Client: How can an antibody grip a surface that mixes long, positively charged side chains with aromatic rings? Covering a charge costs it its water, so the binder has to offer something in return. My target is an IPExxxVDY family protein from Persicobacter, possibly just one domain of it.

Target sequence: MKKRRLLVENNYDFQLMGIVAPMRAYKMVWYINQAMRIAFAKQKECTVHPFGREPIDISFYTYEAPYGNYRFIENRAVKSPKGEIHYLIPELKEFDFLLYVQGEMHKDYFERLKNGLEQLSIVHYFKIFEVDRIKAKENLIF

Starting antibody Fv: VH: QVQLQQSGTELKKPGASVKISCKATGYTFSYGDIEWIKQRPGHGLEWIGEIFLDMGATNYNENFKGKATFTANTSSNTVYMQLSSLTSEDSAVYYCARDIDKYGALYWGQGTLVTVSA VL: DIVMTQSQKFMSTSVGDRVSVTCKASQNIYYDLAWYQEKPGQSPKTLIYSASSRHSGVPDRFTGSASGTDFTLTITNVQSEDLAEYFCQQDSVFLRTFGGGTKLEIK

Predicted complex (target, then binder):
Amino acid sequence: MKKRRLLVENNYDFQLMGIVAPMRAYKMVWYINQAMRIAFAKQKECTVHPFGREPIDISFYTYEAPYGNYRFIENRAVKSPKGEIHYLIPELKEFDFLLYVQGEMHKDYFERLKNGLEQLSIVHYFKIFEVDRIKAKENLIF
Amino acid sequence: QVQLQQSGTELKKPGASVKISCKATGYTFSYGDIEWIKQRPGHGLEWIGEIFLDMGATNYNENFKGKATFTANTSSNTVYMQLSSLTSEDSAVYYCARDIDKYGALYWGQGTLVTVSA
Amino acid sequence: DIVMTQSQKFMSTSVGDRVSVTCKASQNIYYDLAWYQEKPGQSPKTLIYSASSRHSGVPDRFTGSASGTDFTLTITNVQSEDLAEYFCQQDSVFLRTFGGGTKLEIK
């Protein structure tokens, strides 16, 4: 039975994938754009305020499709002035990149990406996540 | 550790072409790309472009489109750079290199000297 | 294109000294900068990646630092084997670009 007194619920209506690849983000994005004929474009770094942690700057790319939005995100934050390494989603720190698809037909777009990535040997490993089970998932809403 | 072994010195006449090889050996090289850099005294270092070993996808510096052509033999972990229509401006040391890791630093081959003279 | 400028082409120093090689980027490159050492007759070797991280096997007398778009390679307790050309390289965007190099001579 659902608890009636929950004060806040977030809607995480998107598909999420983690990618392990030994590649700089801009190279990986270039290769994905060429191979899958999409147009990820670099965005200005975004400052994210994770629960209980100092603010971090996140590097990411976006692609606005007719029926959905893609984000390609470096999970490792921009290196701090003190040289410290932080992650957008710490429990997923083994993944270099996070890719998500949101929108009206996001499942179809996500399957196309999944199938395309399976053909790329530069992608060492990828895993599809159930977002509700990710502790730091609120950090993905930025 | 990955090692990059390049072919030897080339002496060419203007108008000719040259093909330089770069053979990669090592534990994890099959996942990467090979990049090419031109070093010419007094003109610094210029990035020529890169080739991804798995599918042969290529990405060129605009200044070298039409001059340089990359190919790969993935079964031997060897990439090639062909320079066409050589002029004296093409006399340089050419390096192949790869990203050491995902942080953008390069591991360099030993270099190949190309000399173009009449 | 991102222009990387090393304003000093030549520097002269003595064994035991401290020397700083500078590099300036024409735009923000964050920490996406590497330093290379090229000794006479040898290919370039990585000293520093990510602006301040020492590559494996590099002596701790080599340190990298960044302030905005200004980057510095500092060599303390200079040794005779440090005779080399030092150059920076950015890897923030698709087109890698390099500084013009600084030749370090040891008296």

Consultant: All structures and gains or losses in binding here are computed, with none measured. H: and L: mark the binder's heavy and light chains, each numbered sequentially, and target residues have no prefix. At the start, H:D33, H:E35, H:E50 and H:D99 form salt bridges with K27, while L:D32 and L:D91 pair with R24. CDR-H2 covers W30 and Y31 on a target helix. Each design is compared with the parent, the best one so far.

Client: What does L:R96Y do? This CDR-L3 arginine sits close to K27, which has the same charge.

Consultant: Computed binding goes down sharply, so the parent stays. The complex can no longer be modelled with confidence, leaving no contacts to interpret. Perhaps the ring fits poorly, or the arginine has a role that outweighs the apparent repulsion.

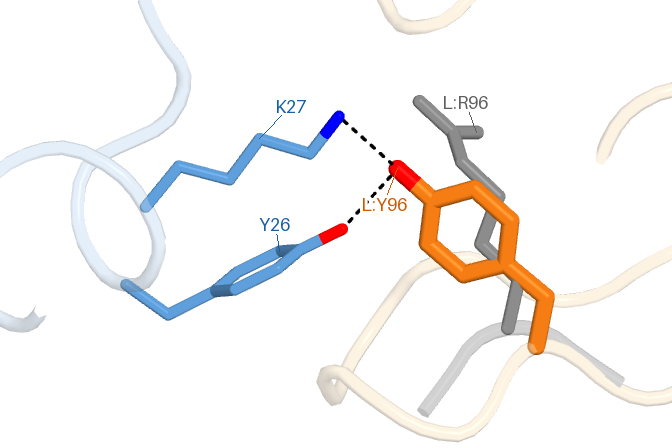
L:R96Y beside Y26 and K27, with the old side chain gray, the new one orange and target residues blue. In every panel, a dashed line is a polar contact in that particular model; the text goes by what most predictions agree on, which may be fewer bonds.

Client: And H:Y103R, L:Y31F and L:V93L together? H:Y103 lies against R76 and hydrogen-bonds to it, L:Y31 rests on K79, and L:V93 grazes Y26.

Consultant: Computed binding goes down, and none is kept. The light-chain replacements touch much the same residues, but H:R103 leaves R76 and only brushes R24. The salt bridge from H:D99 to K27 also disappears, as do hydrogen bonds to S121 and K79. Another positive charge may suit this basic patch poorly, though the swaps cannot be judged separately.

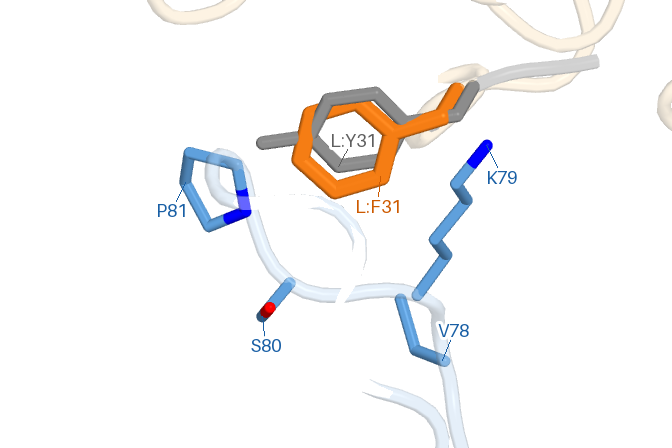
L:Y31F with target residues V78, K79, S80 and P81.

Client: What about H:K102R in CDR-H3? The lysine touches M23 and forms a salt bridge with D96, with R76 nearby.

Consultant: Computed binding holds steady, and the lysine stays. Arginine keeps the bridge to D96 and leans on P22 instead of M23. Either positive side chain seems able to serve that aspartate.

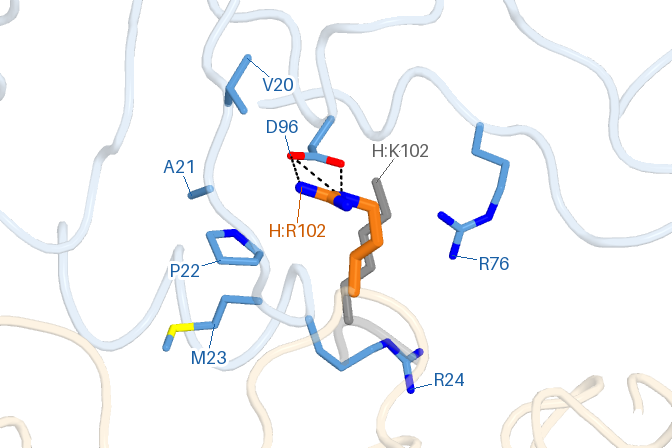
H:K102R among target residues including P22, M23, R76 and D96.

Client: Take H:Y31N, H:D99E and L:S52Y. H:Y31 skims P22, S121, I122 and H124, H:D99 pairs with K27, and L:S52 hydrogen-bonds to K79.

Consultant: This set sends computed binding down and is dropped. H:N31 meets S121 and hydrogen-bonds to H124, and H:E99 still pairs with K27, but L:Y52 finds no stable partner. Elsewhere, H:K102 leaves M23 and L:S50 loses its bond to K79. The losses may outweigh the new contacts, but no single swap can be blamed.

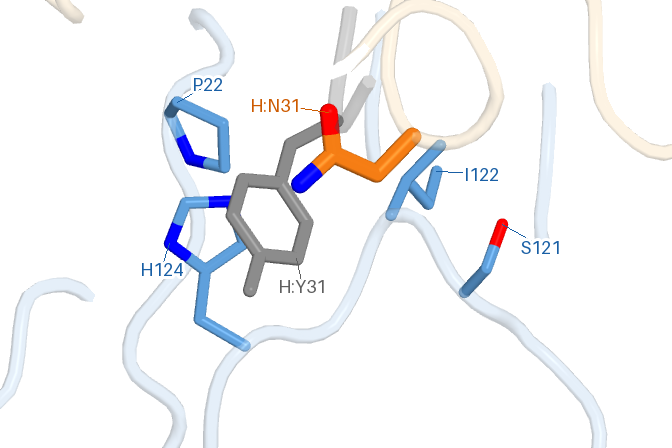
H:Y31N near P22, S121, I122 and H124.

Client: How do H:M55I, L:Y31N and L:V93D fare? H:M55 lies on the target's Y31, L:Y31 on K79, and L:V93 at the edge of Y26.

Consultant: Computed binding goes up, and all three enter the parent. H:I55 touches A35 as well as Y31, L:N31 has no lasting contact, and L:D93 still only grazes Y26. H:A57 now reaches Q34, and L:D32 and L:D91 nestle against R24, although hydrogen bonds to K79 are lost. A branched hydrophobic side chain may fit the helix better, but the credit belongs to the group.

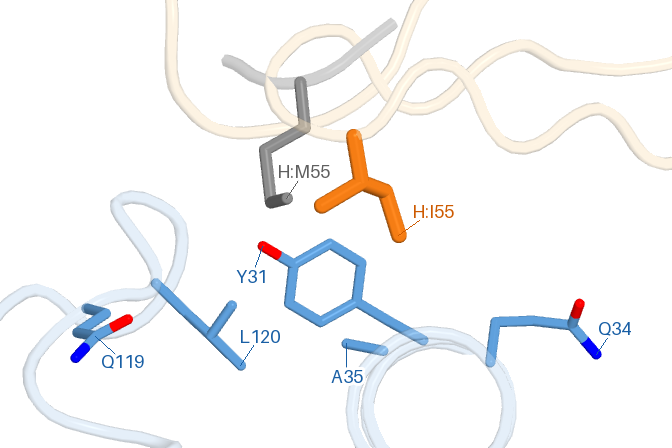
H:M55I by target residues including Y31, Q34 and A35.

Client: What happens with L:R96Q? The arginine is still next to K27.

Consultant: Down goes computed binding, so arginine remains. Glutamine makes only glancing contact with Y26 and K27, and L:D91 loses its packing against R24. Since tyrosine also loses here, bulk alone is an unlikely explanation. The arginine may support the loop or balance the binder's clustered acids.

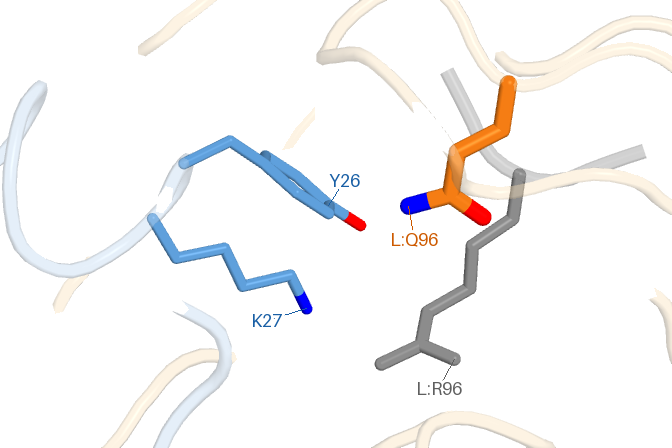
L:R96Q beside Y26 and K27.

Client: And H:Y27T in CDR-H1, where the tyrosine just brushes H124?

Consultant: Computed binding is essentially unchanged, and the parent stands. Threonine makes no consistent contact, suggesting that the ring's light touch contributes little.

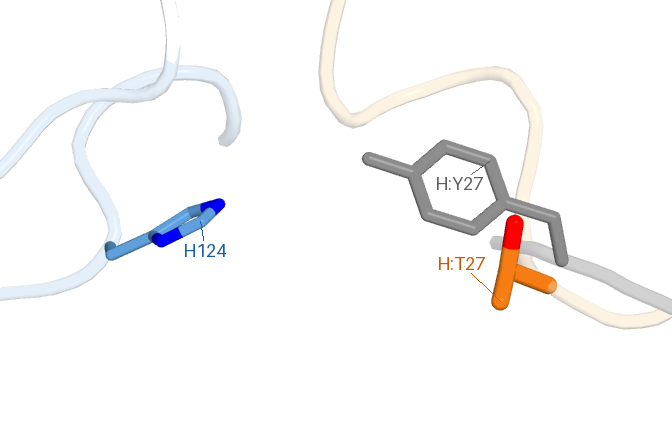
H:Y27T near H124.

Client: What of H:S30N? The serine has a backbone hydrogen bond with S121.

Consultant: The swap leaves computed binding level and is not adopted. Asparagine has no steady contact with the target, so that bond appears dispensable.

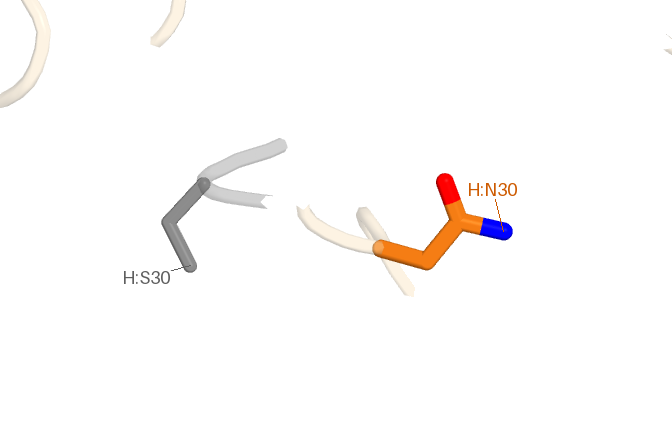
H:S30N with the old binder laid onto the new pose and no target residue close enough to draw.

Client: How about L:Y30K in CDR-L1? The tyrosine hydrogen-bonds to E45 and rests on V78.

Consultant: Computed binding goes up, making this the parent. Lysine forms a salt bridge with E45, while neighbouring L:N31 settles onto V78. The likely benefit is that the glutamate gains an oppositely charged partner while the valine stays covered.

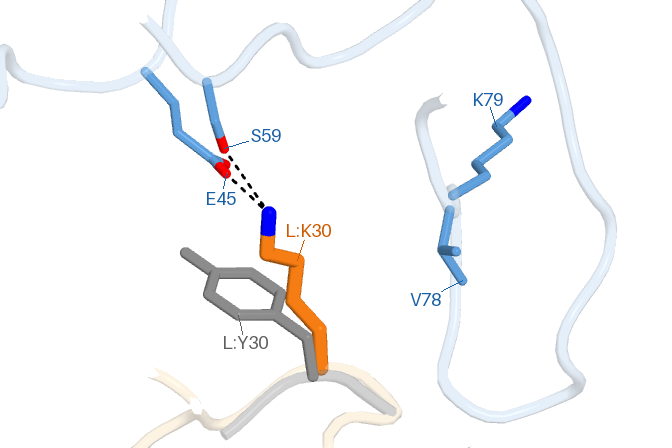
L:Y30K with E45, S59, V78 and K79.

Client: Then what does L:N31I do, with the asparagine now against V78 and P81?

Consultant: There is no real shift in computed binding, so asparagine stays. Isoleucine keeps V78 but not P81. A more hydrophobic side chain apparently earns nothing extra here.

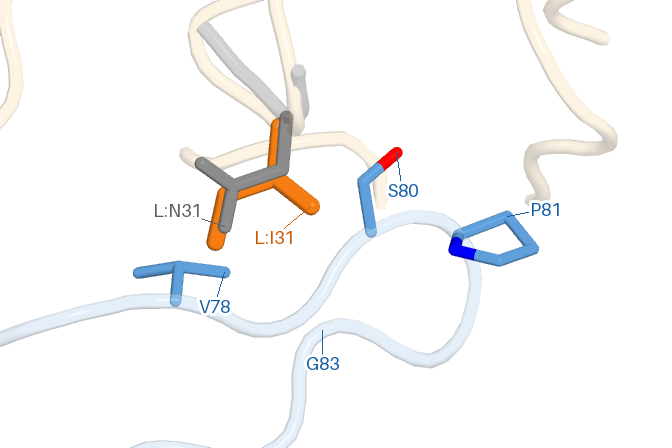
L:N31I near V78, S80, P81 and G83.

Client: And H:S30T, at the serine with the backbone bond to S121?

Consultant: Computed binding stays about where it is, and so does the parent. Threonine preserves the bond, and its extra methyl group seems to add nothing.

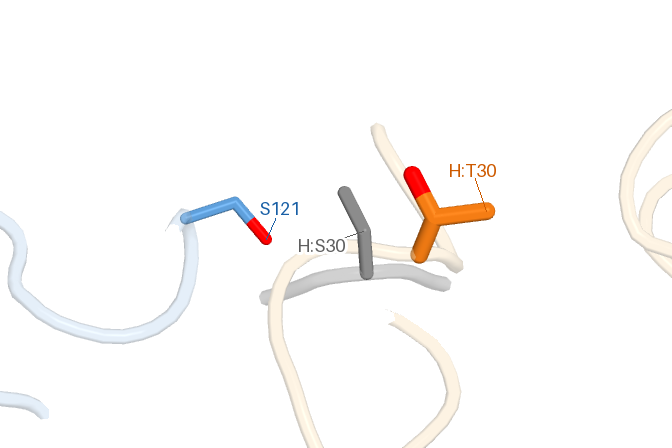
H:S30T beside S121.

Client: Suppose that same S121 partner becomes tryptophan, H:S30W?

Consultant: Again computed binding is flat, and serine is retained. The large ring finds no regular contact. With asparagine, threonine and tryptophan all tolerated, this position probably lies outside the interface that matters.

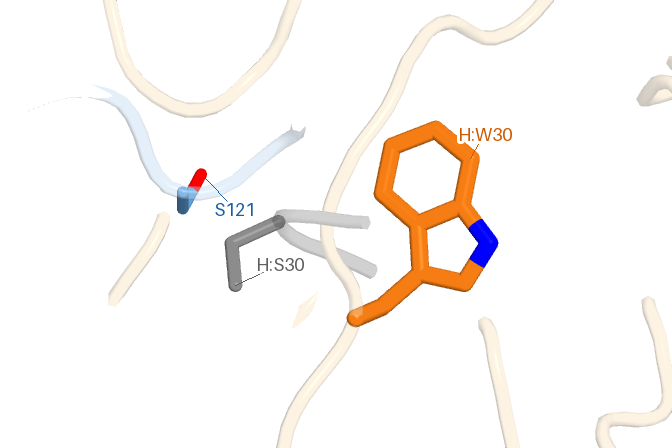
H:S30W near S121.

Client: What about H:F52L in CDR-H2? The phenylalanine sits against M23, W30, Y31 and I122.

Consultant: With leucine, computed binding goes down, so phenylalanine stays. Leucine still touches W30 and Y31 but loses M23 and I122, and new packing by H:E50, H:I55 and L:F94 does not compensate. The broad ring is probably needed to span this hydrophobic patch.

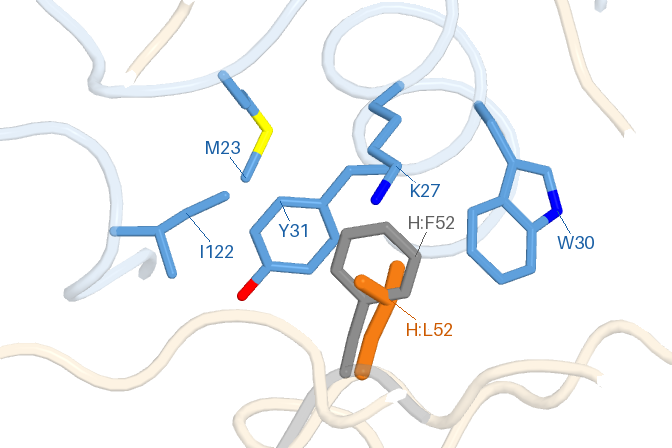
H:F52L among M23, K27, W30, Y31 and I122.

Client: And H:N59S, where the asparagine lies along W30?

Consultant: Computed binding goes down, and the swap is set aside. Serine still touches W30, and L:F71 gains contact with P81, so the contacts offer no clear explanation. The larger, flat amide may simply cover the tryptophan better.

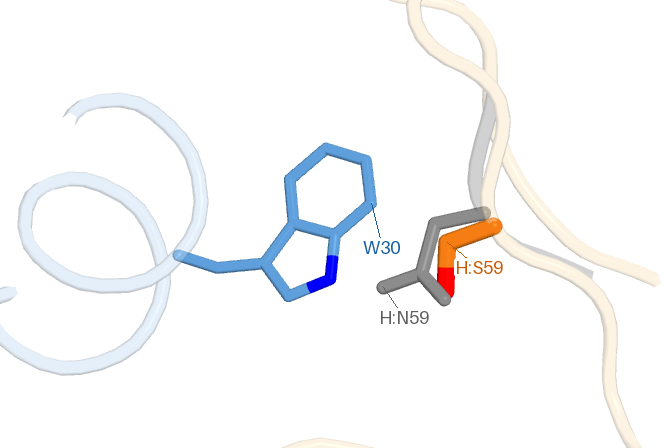
H:N59S against W30.

Client: How does L:D93Y fare? The aspartate lightly touches Y26 and K42.

Consultant: It makes little difference to computed binding, and aspartate carries on. Tyrosine skims the same residues. H:Y103 gains a backbone hydrogen bond with R24 and L:F94 meets Y26, without net benefit. An acid does not seem essential here.

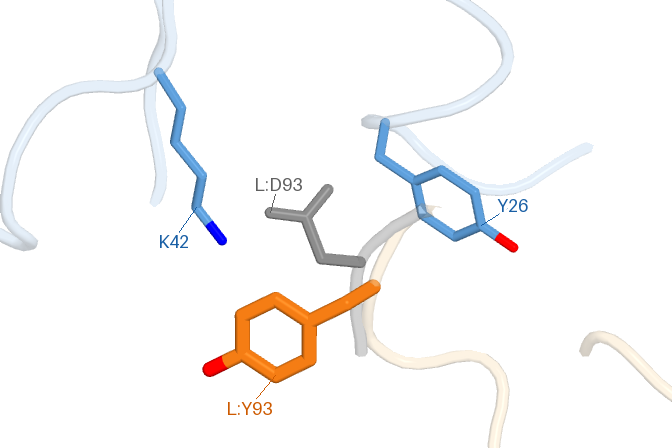
L:D93Y near Y26 and K42.

Client: What about its neighbour, L:F94Y? In this parent the phenylalanine only grazes Y26.

Consultant: Here computed binding goes up, and tyrosine joins the parent. Its ring lies against Y26, K27 and W30. No hydrogen bond to the target appears, so the gain probably comes from better seating, with the hydroxyl perhaps suiting the charged surroundings of K27.

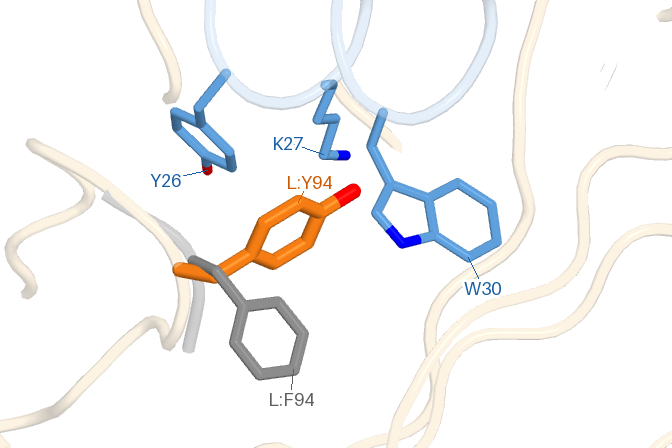
L:F94Y with Y26, K27 and W30.

Client: And H:T58V? The threonine makes only faint contact with W30.

Consultant: Computed binding hardly moves, so threonine stays. Valine is just as marginal, and although H:D54 gains packing with I122, nothing comes of it. The threonine's hydroxyl appears unimportant.

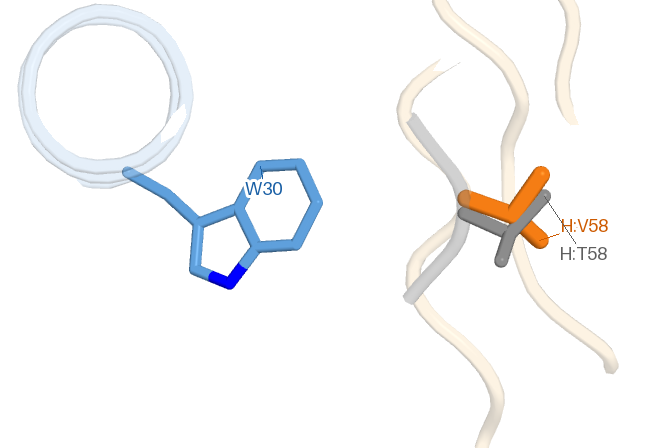
H:T58V near W30.

Client: Which design is best overall?

Consultant: The one carrying H:M55I, L:Y30K, L:Y31N, L:V93D and L:F94Y. Its computed binding is far above that of the start, and its interface is predicted with confidence. In that model L:K30 also hydrogen-bonds to S59, L:D93 pairs with K42, and framework residues L:A66 and L:F71 touch P81.

Its sequence: VH: QVQLQQSGTELKKPGASVKISCKATGYTFSYGDIEWIKQRPGHGLEWIGEIFLDIGATNYNENFKGKATFTANTSSNTVYMQLSSLTSEDSAVYYCARDIDKYGALYWGQGTLVTVSA VL: DIVMTQSQKFMSTSVGDRVSVTCKASQNIKNDLAWYQEKPGQSPKTLIYSASSRHSGVPDRFTGSASGTDFTLTITNVQSEDLAEYFCQQDSDYLRTFGGGTKLEIK

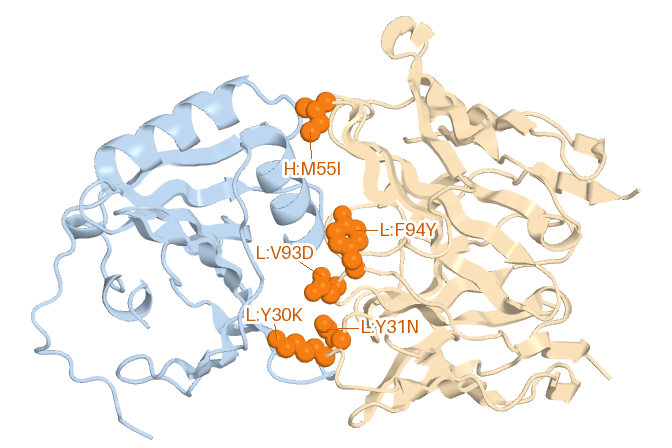
The whole final complex, with the target pale blue, the binder pale orange and side chains that differ from the start as orange spheres.

Client: So what does this target want from a binder?

Consultant: The predictions favor matched charges around a well-covered aromatic patch. H:D33, H:E35, H:E50 and H:D99 surround K27, and L:D32 and L:D91 hold R24, though none of these acids is tested alone. The target's acids suit positive partners: lysine at L:30 for E45, and lysine or arginine at H:102 for D96.

For packing, they favor phenylalanine at H:52 across M23, W30, Y31 and I122, tyrosine at L:94 against Y26, K27 and W30, and asparagine at H:59 on W30. Isoleucine at H:55 fits Y31 and A35, but its support comes only from a combined design. Swaps at H:27, H:30, H:58, L:31 and L:93 make little predicted difference when tried singly.

The changes to avoid, on these predictions, are shrinking H:F52 or H:N59 and replacing L:R96 just because it sits near a like charge. Both of its replacements lower computed binding.